Designing a nanobody against a HisA/hisF family protein

The target is a HisA/hisF family protein from Methanobacteriales.

Target sequence: MIIPVLDIKNGEAVSGKSGMRETYKPLKTVFTDSSDPLKIAVSLKDAGAQRMYIADLDAIEGKGSNLNVIKEINRIIPVMFDAGANDVRSVAKTLNVASKAIVATETLHSFEDLDEIFESFEKDKLIVSIDIKNNHILSKYMDTNFDTLINKIADLKPDEIILLDISRVGTEKGVDQGFIDRLSKVETSIIIGGGIRDEDIDVLSKSSVEKFLVGSALHKGKIRHSFQ

Starting nanobody, numbered sequentially along the chain: QVKLQESGGGLVQPGESLTLSCAVSVRDFDDYMLGWYRQAPGKQREMVASIVSEENIFYLDSVKGRFTVSRDNTKNTVKLQMNSLKPEDTAIYYCNADYLETIFSDGYWGQGTQVTVSS

Here is the predicted structure of the unmutated complex.
């Protein structure tokens, strides 16, 4: 399954370099001649997309939000939404506009906060994102490692997790196989993102990975695989 | 000035019921997520229930099936029906109203009402 990726900033779909958020510019996509997130979502649905991943860069950075456009998109196609949600309250607000809330290691304050989130919401509403930058777990507030995090995921038993290398987003570079191998031992559905190319889908589909977040390569028309 | 006023707390026996009510003085009540939080001694405050609409209601796992949250948008009130109360439900219960248009806000809090379930 290919899950299209949009990043939204100031009400517009944007693209950027290798995790460098300050370099974002209006998204150019083969699906429509507009950077309007709603028009792009309609075109992706018409092309066969079943779900979408959307990051609200304004909300993540604390500079505002784009919640109304997310809510409109979610009426068309189920959205898994990254607004930087990191506690029960921010997850509840995320779920007001989207089908699933993403809780990312980047913005999570503690594993105790993650426990409270999983006690408060159904597992089918939550996705834990493991964010990687330069081969390390990206976190503003936690000093953790893969072994600790994998044990936490195995304890919580989420329905879905994302492995995302944000240093590779928008660059078409592949995801590190070592991270995938360690996560394959967890009984959960793994979604892989960060620099996914068409050939990566062929290779990774031979393992236990069936779901892919695809941004740059998809919007450039370089993906031949079905959205399903 | 926004004010939240809780009522309905008290001392009860295990298995009994209480109804908490909160009056919320905001202009656009529909623009708020309403919630009930609790804090037991020595514990962190936790969300018990939240409601945006009948289609968007969340409960803490330990209270599912026993507690029911509701809102009345004509009276600007949120209620928590607490059935089959247990000693572990003993806490101060806080009403919260939090603006839906922002992901990161603390919202407005009531003063809290004590619920005590004897052991």

Every structure and outcome here is a computed prediction, without experimental confirmation.

In trial 1, F58M with D98I is predicted to weaken binding greatly. Binder F58 lies against target A92, L95 and F121, while binder D98 forms salt bridges with target R89 and K93. The variant cannot be placed reliably on the target. Losing either the aromatic ring or the negative charge could be responsible.

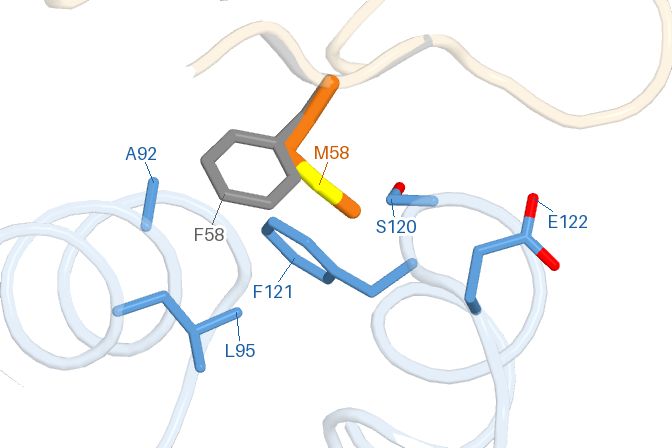
F58M is overlaid on the earlier pose, with the old side chain gray, the new one orange, and target residues including A92, L95 and F121 blue. In every panel, a dashed line is a polar contact in that particular model; some don't hold up in repeat predictions, and the text doesn't count them.

Trial 2, M33L, is a predicted setback. Binder M33 touches target A92 and K93, whereas the shorter, branched leucine keeps only K93. Hydrogen bonds from binder N56 to target N96 and binder D61 to target E119 also disappear, suggesting a wider shift in fit.

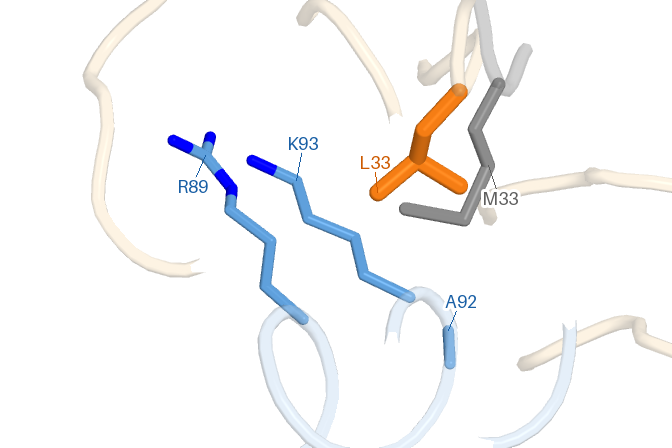
M33L is shown with target R89, A92 and K93.

Trial 3 puts Y99W and I103W in the binder, likely making it far poorer than the running best. Binder Y99 makes a backbone hydrogen bond with target K93, and binder I103 nestles among target L67, A83, S90 and K93. No dependable pose emerges afterward. Tryptophan may be too bulky for that pocket, though either replacement could be at fault.

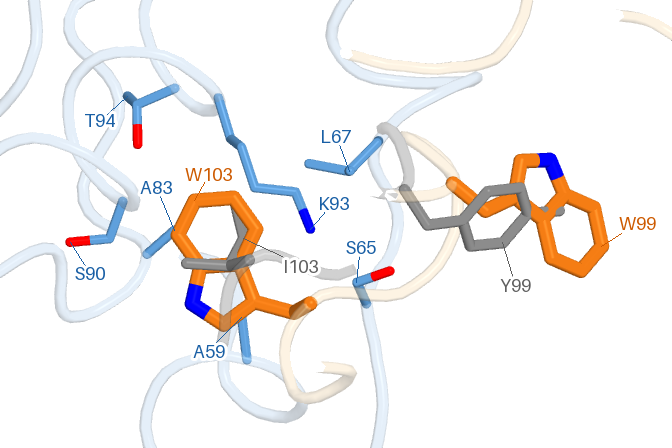
I103W and Y99W appear with target residues including L67, A83, S90 and K93.

In trial 4, the I103M variant is predicted to bind about as well as the running best. Methionine reaches the same target residues, so a flexible hydrophobic chain seems acceptable here. Binder M33 and M47 gain contact with target R89, but polar links to target N96, E119 and E122 are lost. Isoleucine stays.

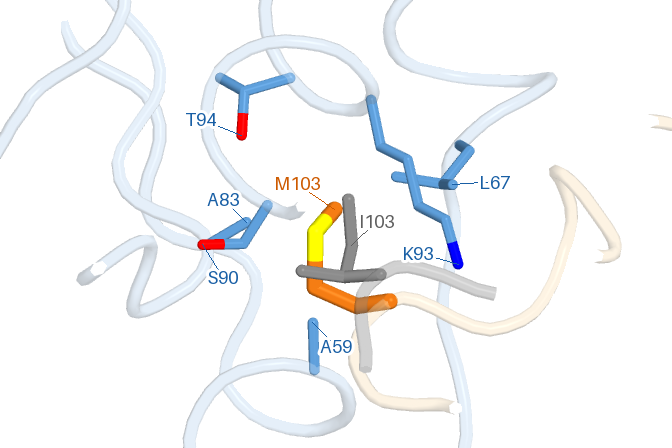
I103M is shown among target L67, A83, S90 and K93.

For I103P with D106K, trial 5, the predicted change in binding is a large decrease. Binder I103 occupies its pocket and binder D106 forms a salt bridge with target R89, but the variant has no trustworthy placement. Proline could distort the CDR3 loop, and lysine could repel the arginine.

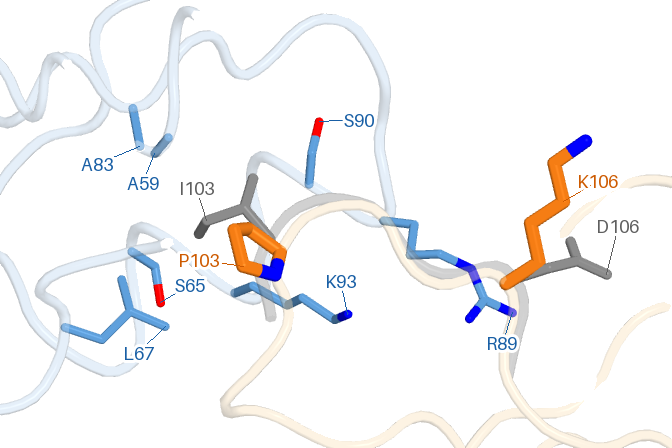
I103P and D106K appear with target residues including L67, A83, R89 and K93.

For E101V, trial 6, the model expects binding to fall sharply. Binder E101 makes a backbone hydrogen bond with target S65, and with valine the pose becomes uncertain. That contact alone does not explain the loss, although a side chain branched close to the backbone might reshape the loop.

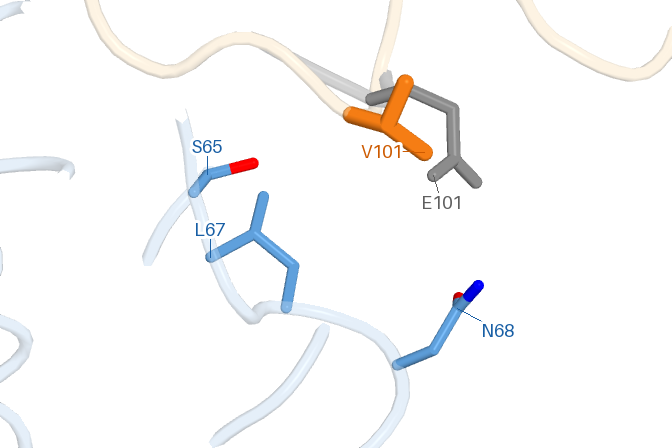
E101V is shown with target S65, L67 and N68.

In trial 7, binder replacements N96Q and F104W leave predicted binding about unchanged. Binder residue 96 only grazes target R89 either way. Binder F104 rests on target G84, A85 and S90; tryptophan gives up A85 and hydrogen-bonds to the backbone of target A59. Elsewhere, gains at target R89 and K93 may offset losses at target L95, N96 and E119. Neither replacement is kept.

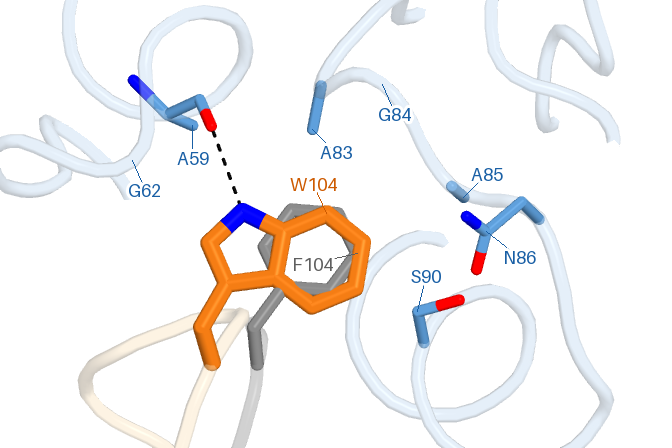
F104W is shown with target residues including A59, G84, A85 and S90.

Trial 8, S53T with F104Q, is a predicted improvement and becomes the running best. Binder residue 53 has no stable target contact in either form. Binder Q104 trades the ring's packing for hydrogen bonds to target N86 and the backbone of target G84. Binder M33 also gains contact with target R89, and binder N56 takes over from binder L100 in packing against target N96. Glutamine's amide plausibly suits its polar surroundings, but its effect cannot be separated from that of S53T.

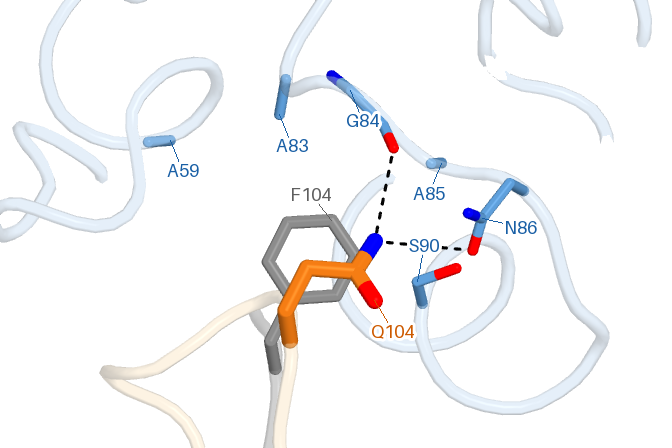
F104Q is shown with target residues including G84, A85, N86 and S90.

Trial 9 puts T102D and D106P in the binder, leaving it likely on par with the running best. Binder residue 102 keeps its backbone hydrogen bond to target K93. Binder D106 by now only brushes target R89, whereas proline makes a backbone hydrogen bond with it. New contacts from binder M47 and W109 may balance hydrogen bonds lost from binder Q104 and S105. The pair is not carried forward.

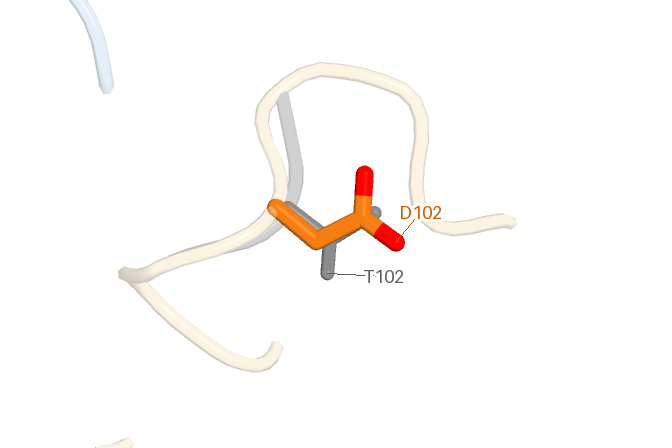
T102D is shown with no target residue near enough to draw.

In trial 10, the M33L variant is predicted to be a stronger binder than the running best, and it joins S53T and F104Q. This time leucine retains methionine's contacts with target R89, A92 and K93. Binder M47 gains a backbone hydrogen bond to target E116, while binder N56 loses its packing against target N96. The same replacement hurts in trial 2, so the intervening changes may let leucine sit differently. A replacement's value can depend on the rest of the sequence.

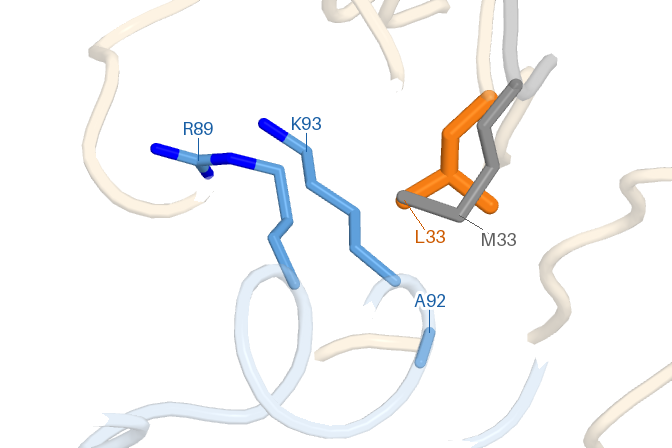
M33L appears beside target R89, A92 and K93.

For V52L with N56Q, trial 11, the computed change in binding is a steep decrease. Both binder positions lie in CDR2 and meet target N96, V52 by packing and N56 by a hydrogen bond. The variant finds no reliable pose. Both side chains grow, so crowding is possible, but this trial cannot say which matters.

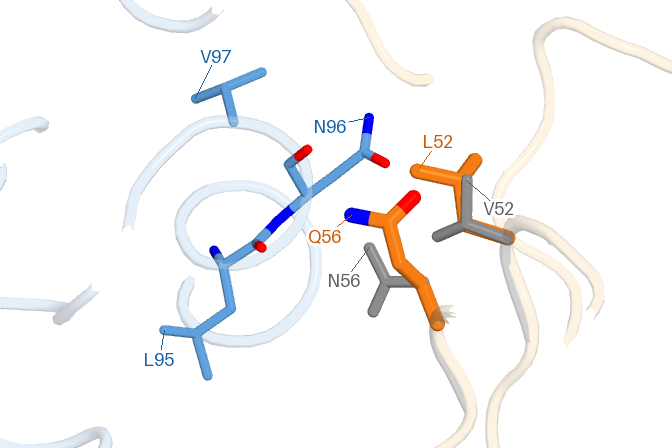
N56Q and V52L are overlaid on the earlier pose beside target L95, N96 and V97.

For I103P alone, trial 12, the model expects binding to fall a long way. Proline touches target A59 and S65 instead of the pocket formed by target L67, A83, S90 and K93. Its short ring probably both constrains the loop and leaves the pocket unfilled. This could account for trial 5, though it does not clear D106K.

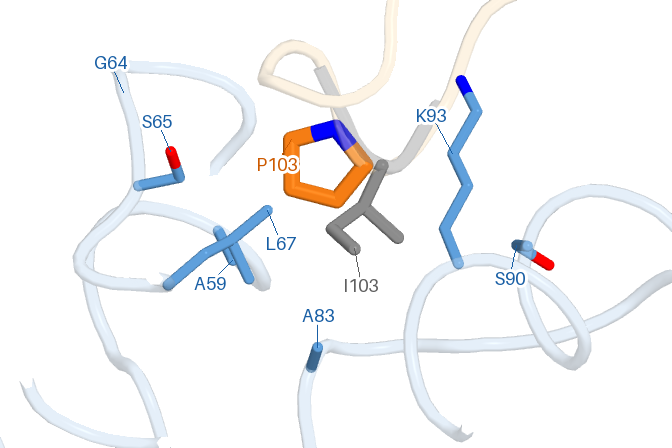
I103P is shown with target residues including A59, S65, L67 and A83.

In trial 13, V52L alone greatly weakens predicted binding. Leucine touches target N96 just as valine does, so the contacts do not explain the result. The position may need valine's compact shape.

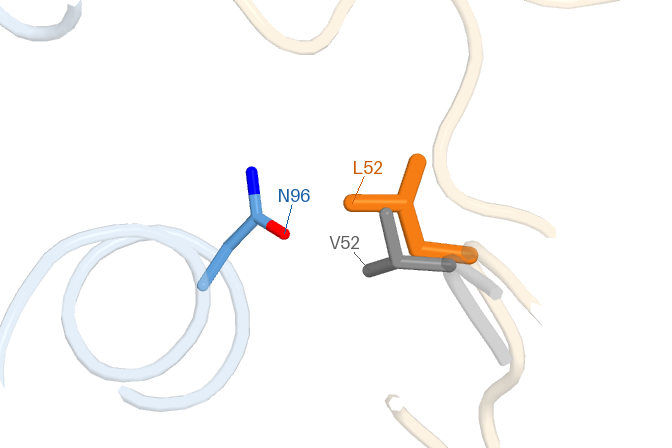
V52L is shown beside target N96.

Trial 14, N56Q alone, is a neutral change in the prediction and is not kept. The longer amide hydrogen-bonds to the backbone of target L95 instead of to target N96, apparently an even trade. Together with trial 13, this points to V52L as the damaging replacement in trial 11.

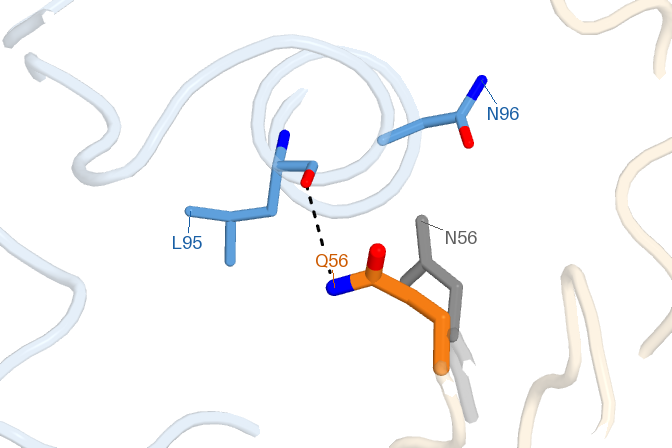
N56Q is shown with target L95 and N96.

Trial 15 puts N56L in the binder, which is predicted to bind better than the running best and takes its place. Leucine exchanges the hydrogen bond to target N96 for packing against that residue. An amide must shed water to bond with a partner, so a nonpolar contact may be worth more here than the bond made by either asparagine or glutamine.

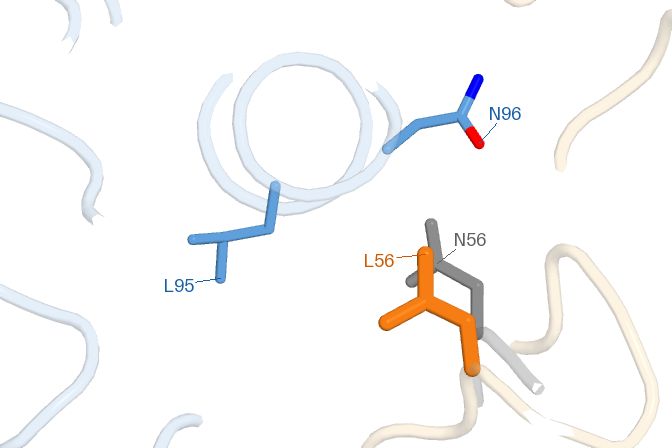
N56L appears beside target L95 and N96.

In trial 16, the I103S variant is expected to be a weaker binder than the running best. Serine only skims the pocket that isoleucine fills. Binder T102 gains a hydrogen bond to target K93, but binder L33 loses contact with that lysine. Since methionine is tolerated, the likely problem is lost hydrophobic bulk.

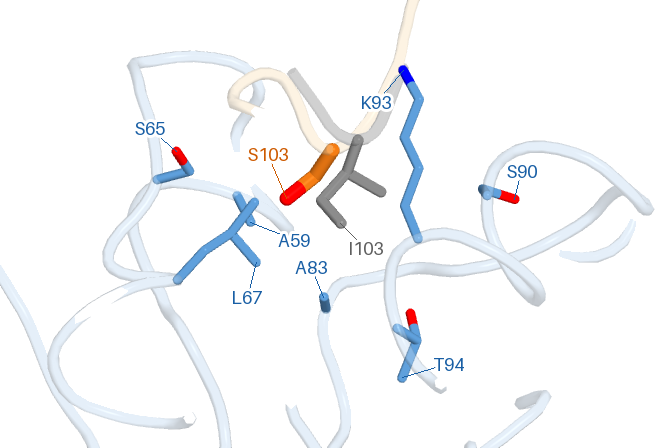
I103S is shown among target L67, A83, S90 and K93.

For binder replacements F58Y and N96E, trial 17, the predicted change in binding is a large decrease. Tyrosine keeps the ring's contacts with target A92, L95 and F121, and binder E96 turns a glancing contact with target R89 into a salt bridge. These contacts do not explain the drop. Burying either the hydroxyl or another negative charge could be costly, but neither is tested alone.

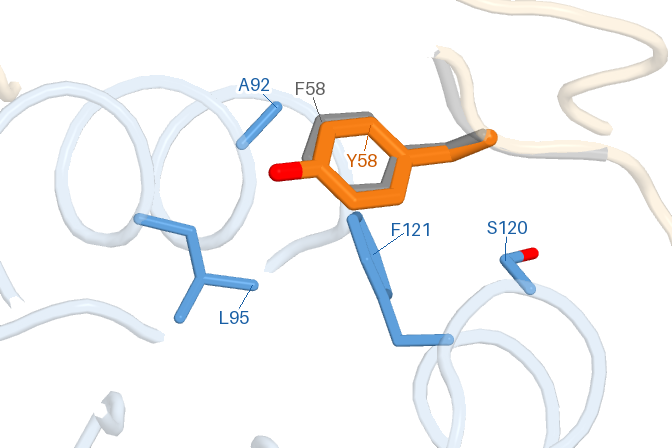
F58Y is shown with target A92, L95, S120 and F121.

The best design overall carries M33L, S53T, N56L and F104Q. It has a confidently modelled interface and is predicted to bind far better than the starting nanobody.

Final sequence: QVKLQESGGGLVQPGESLTLSCAVSVRDFDDYLLGWYRQAPGKQREMVASIVTEELIFYLDSVKGRFTVSRDNTKNTVKLQMNSLKPEDTAIYYCNADYLETIQSDGYWGQGTQVTVSS

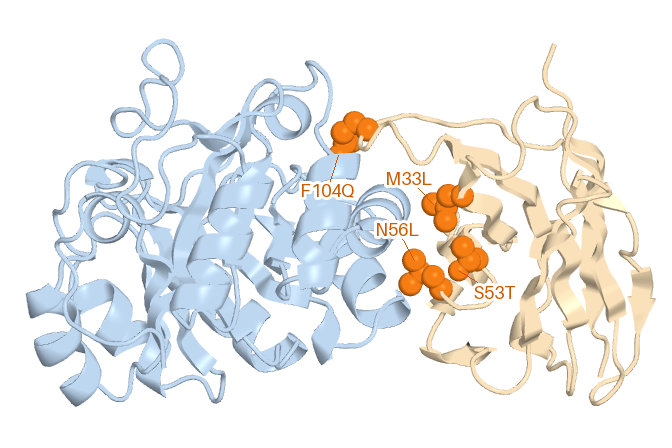
The whole final complex shows the target in pale blue, the binder in pale orange, and the side chains that differ from the start as orange spheres.

Against this target, the predictions favor a binder that covers the helix around target R89, A92, K93 and N96 with well-fitted hydrophobic side chains. Binder F58 lies over target A92, L95 and F121, binder V52 and L56 meet target N96, and binder L33 helps once T53 and Q104 are present. Binder position 103 is best served by a medium-sized hydrophobic residue, isoleucine or methionine, in the pocket by target L67 and A83.

Polar contacts complete the modelled interface. Acidic binder D98 pairs with target R89 and K93, binder Q104 offers an amide to target G84 and N86, and the CDR3 backbone bonds to target S65, R89 and K93. In the framework, binder D61 and K64 hold target E119 and E122.

In the binder, the predictions argue against proline or serine at 103, leucine at 52 and valine at 101. They also disfavor F58M with D98I, Y99W with I103W, and F58Y with N96E, although the blame within each pair remains unresolved.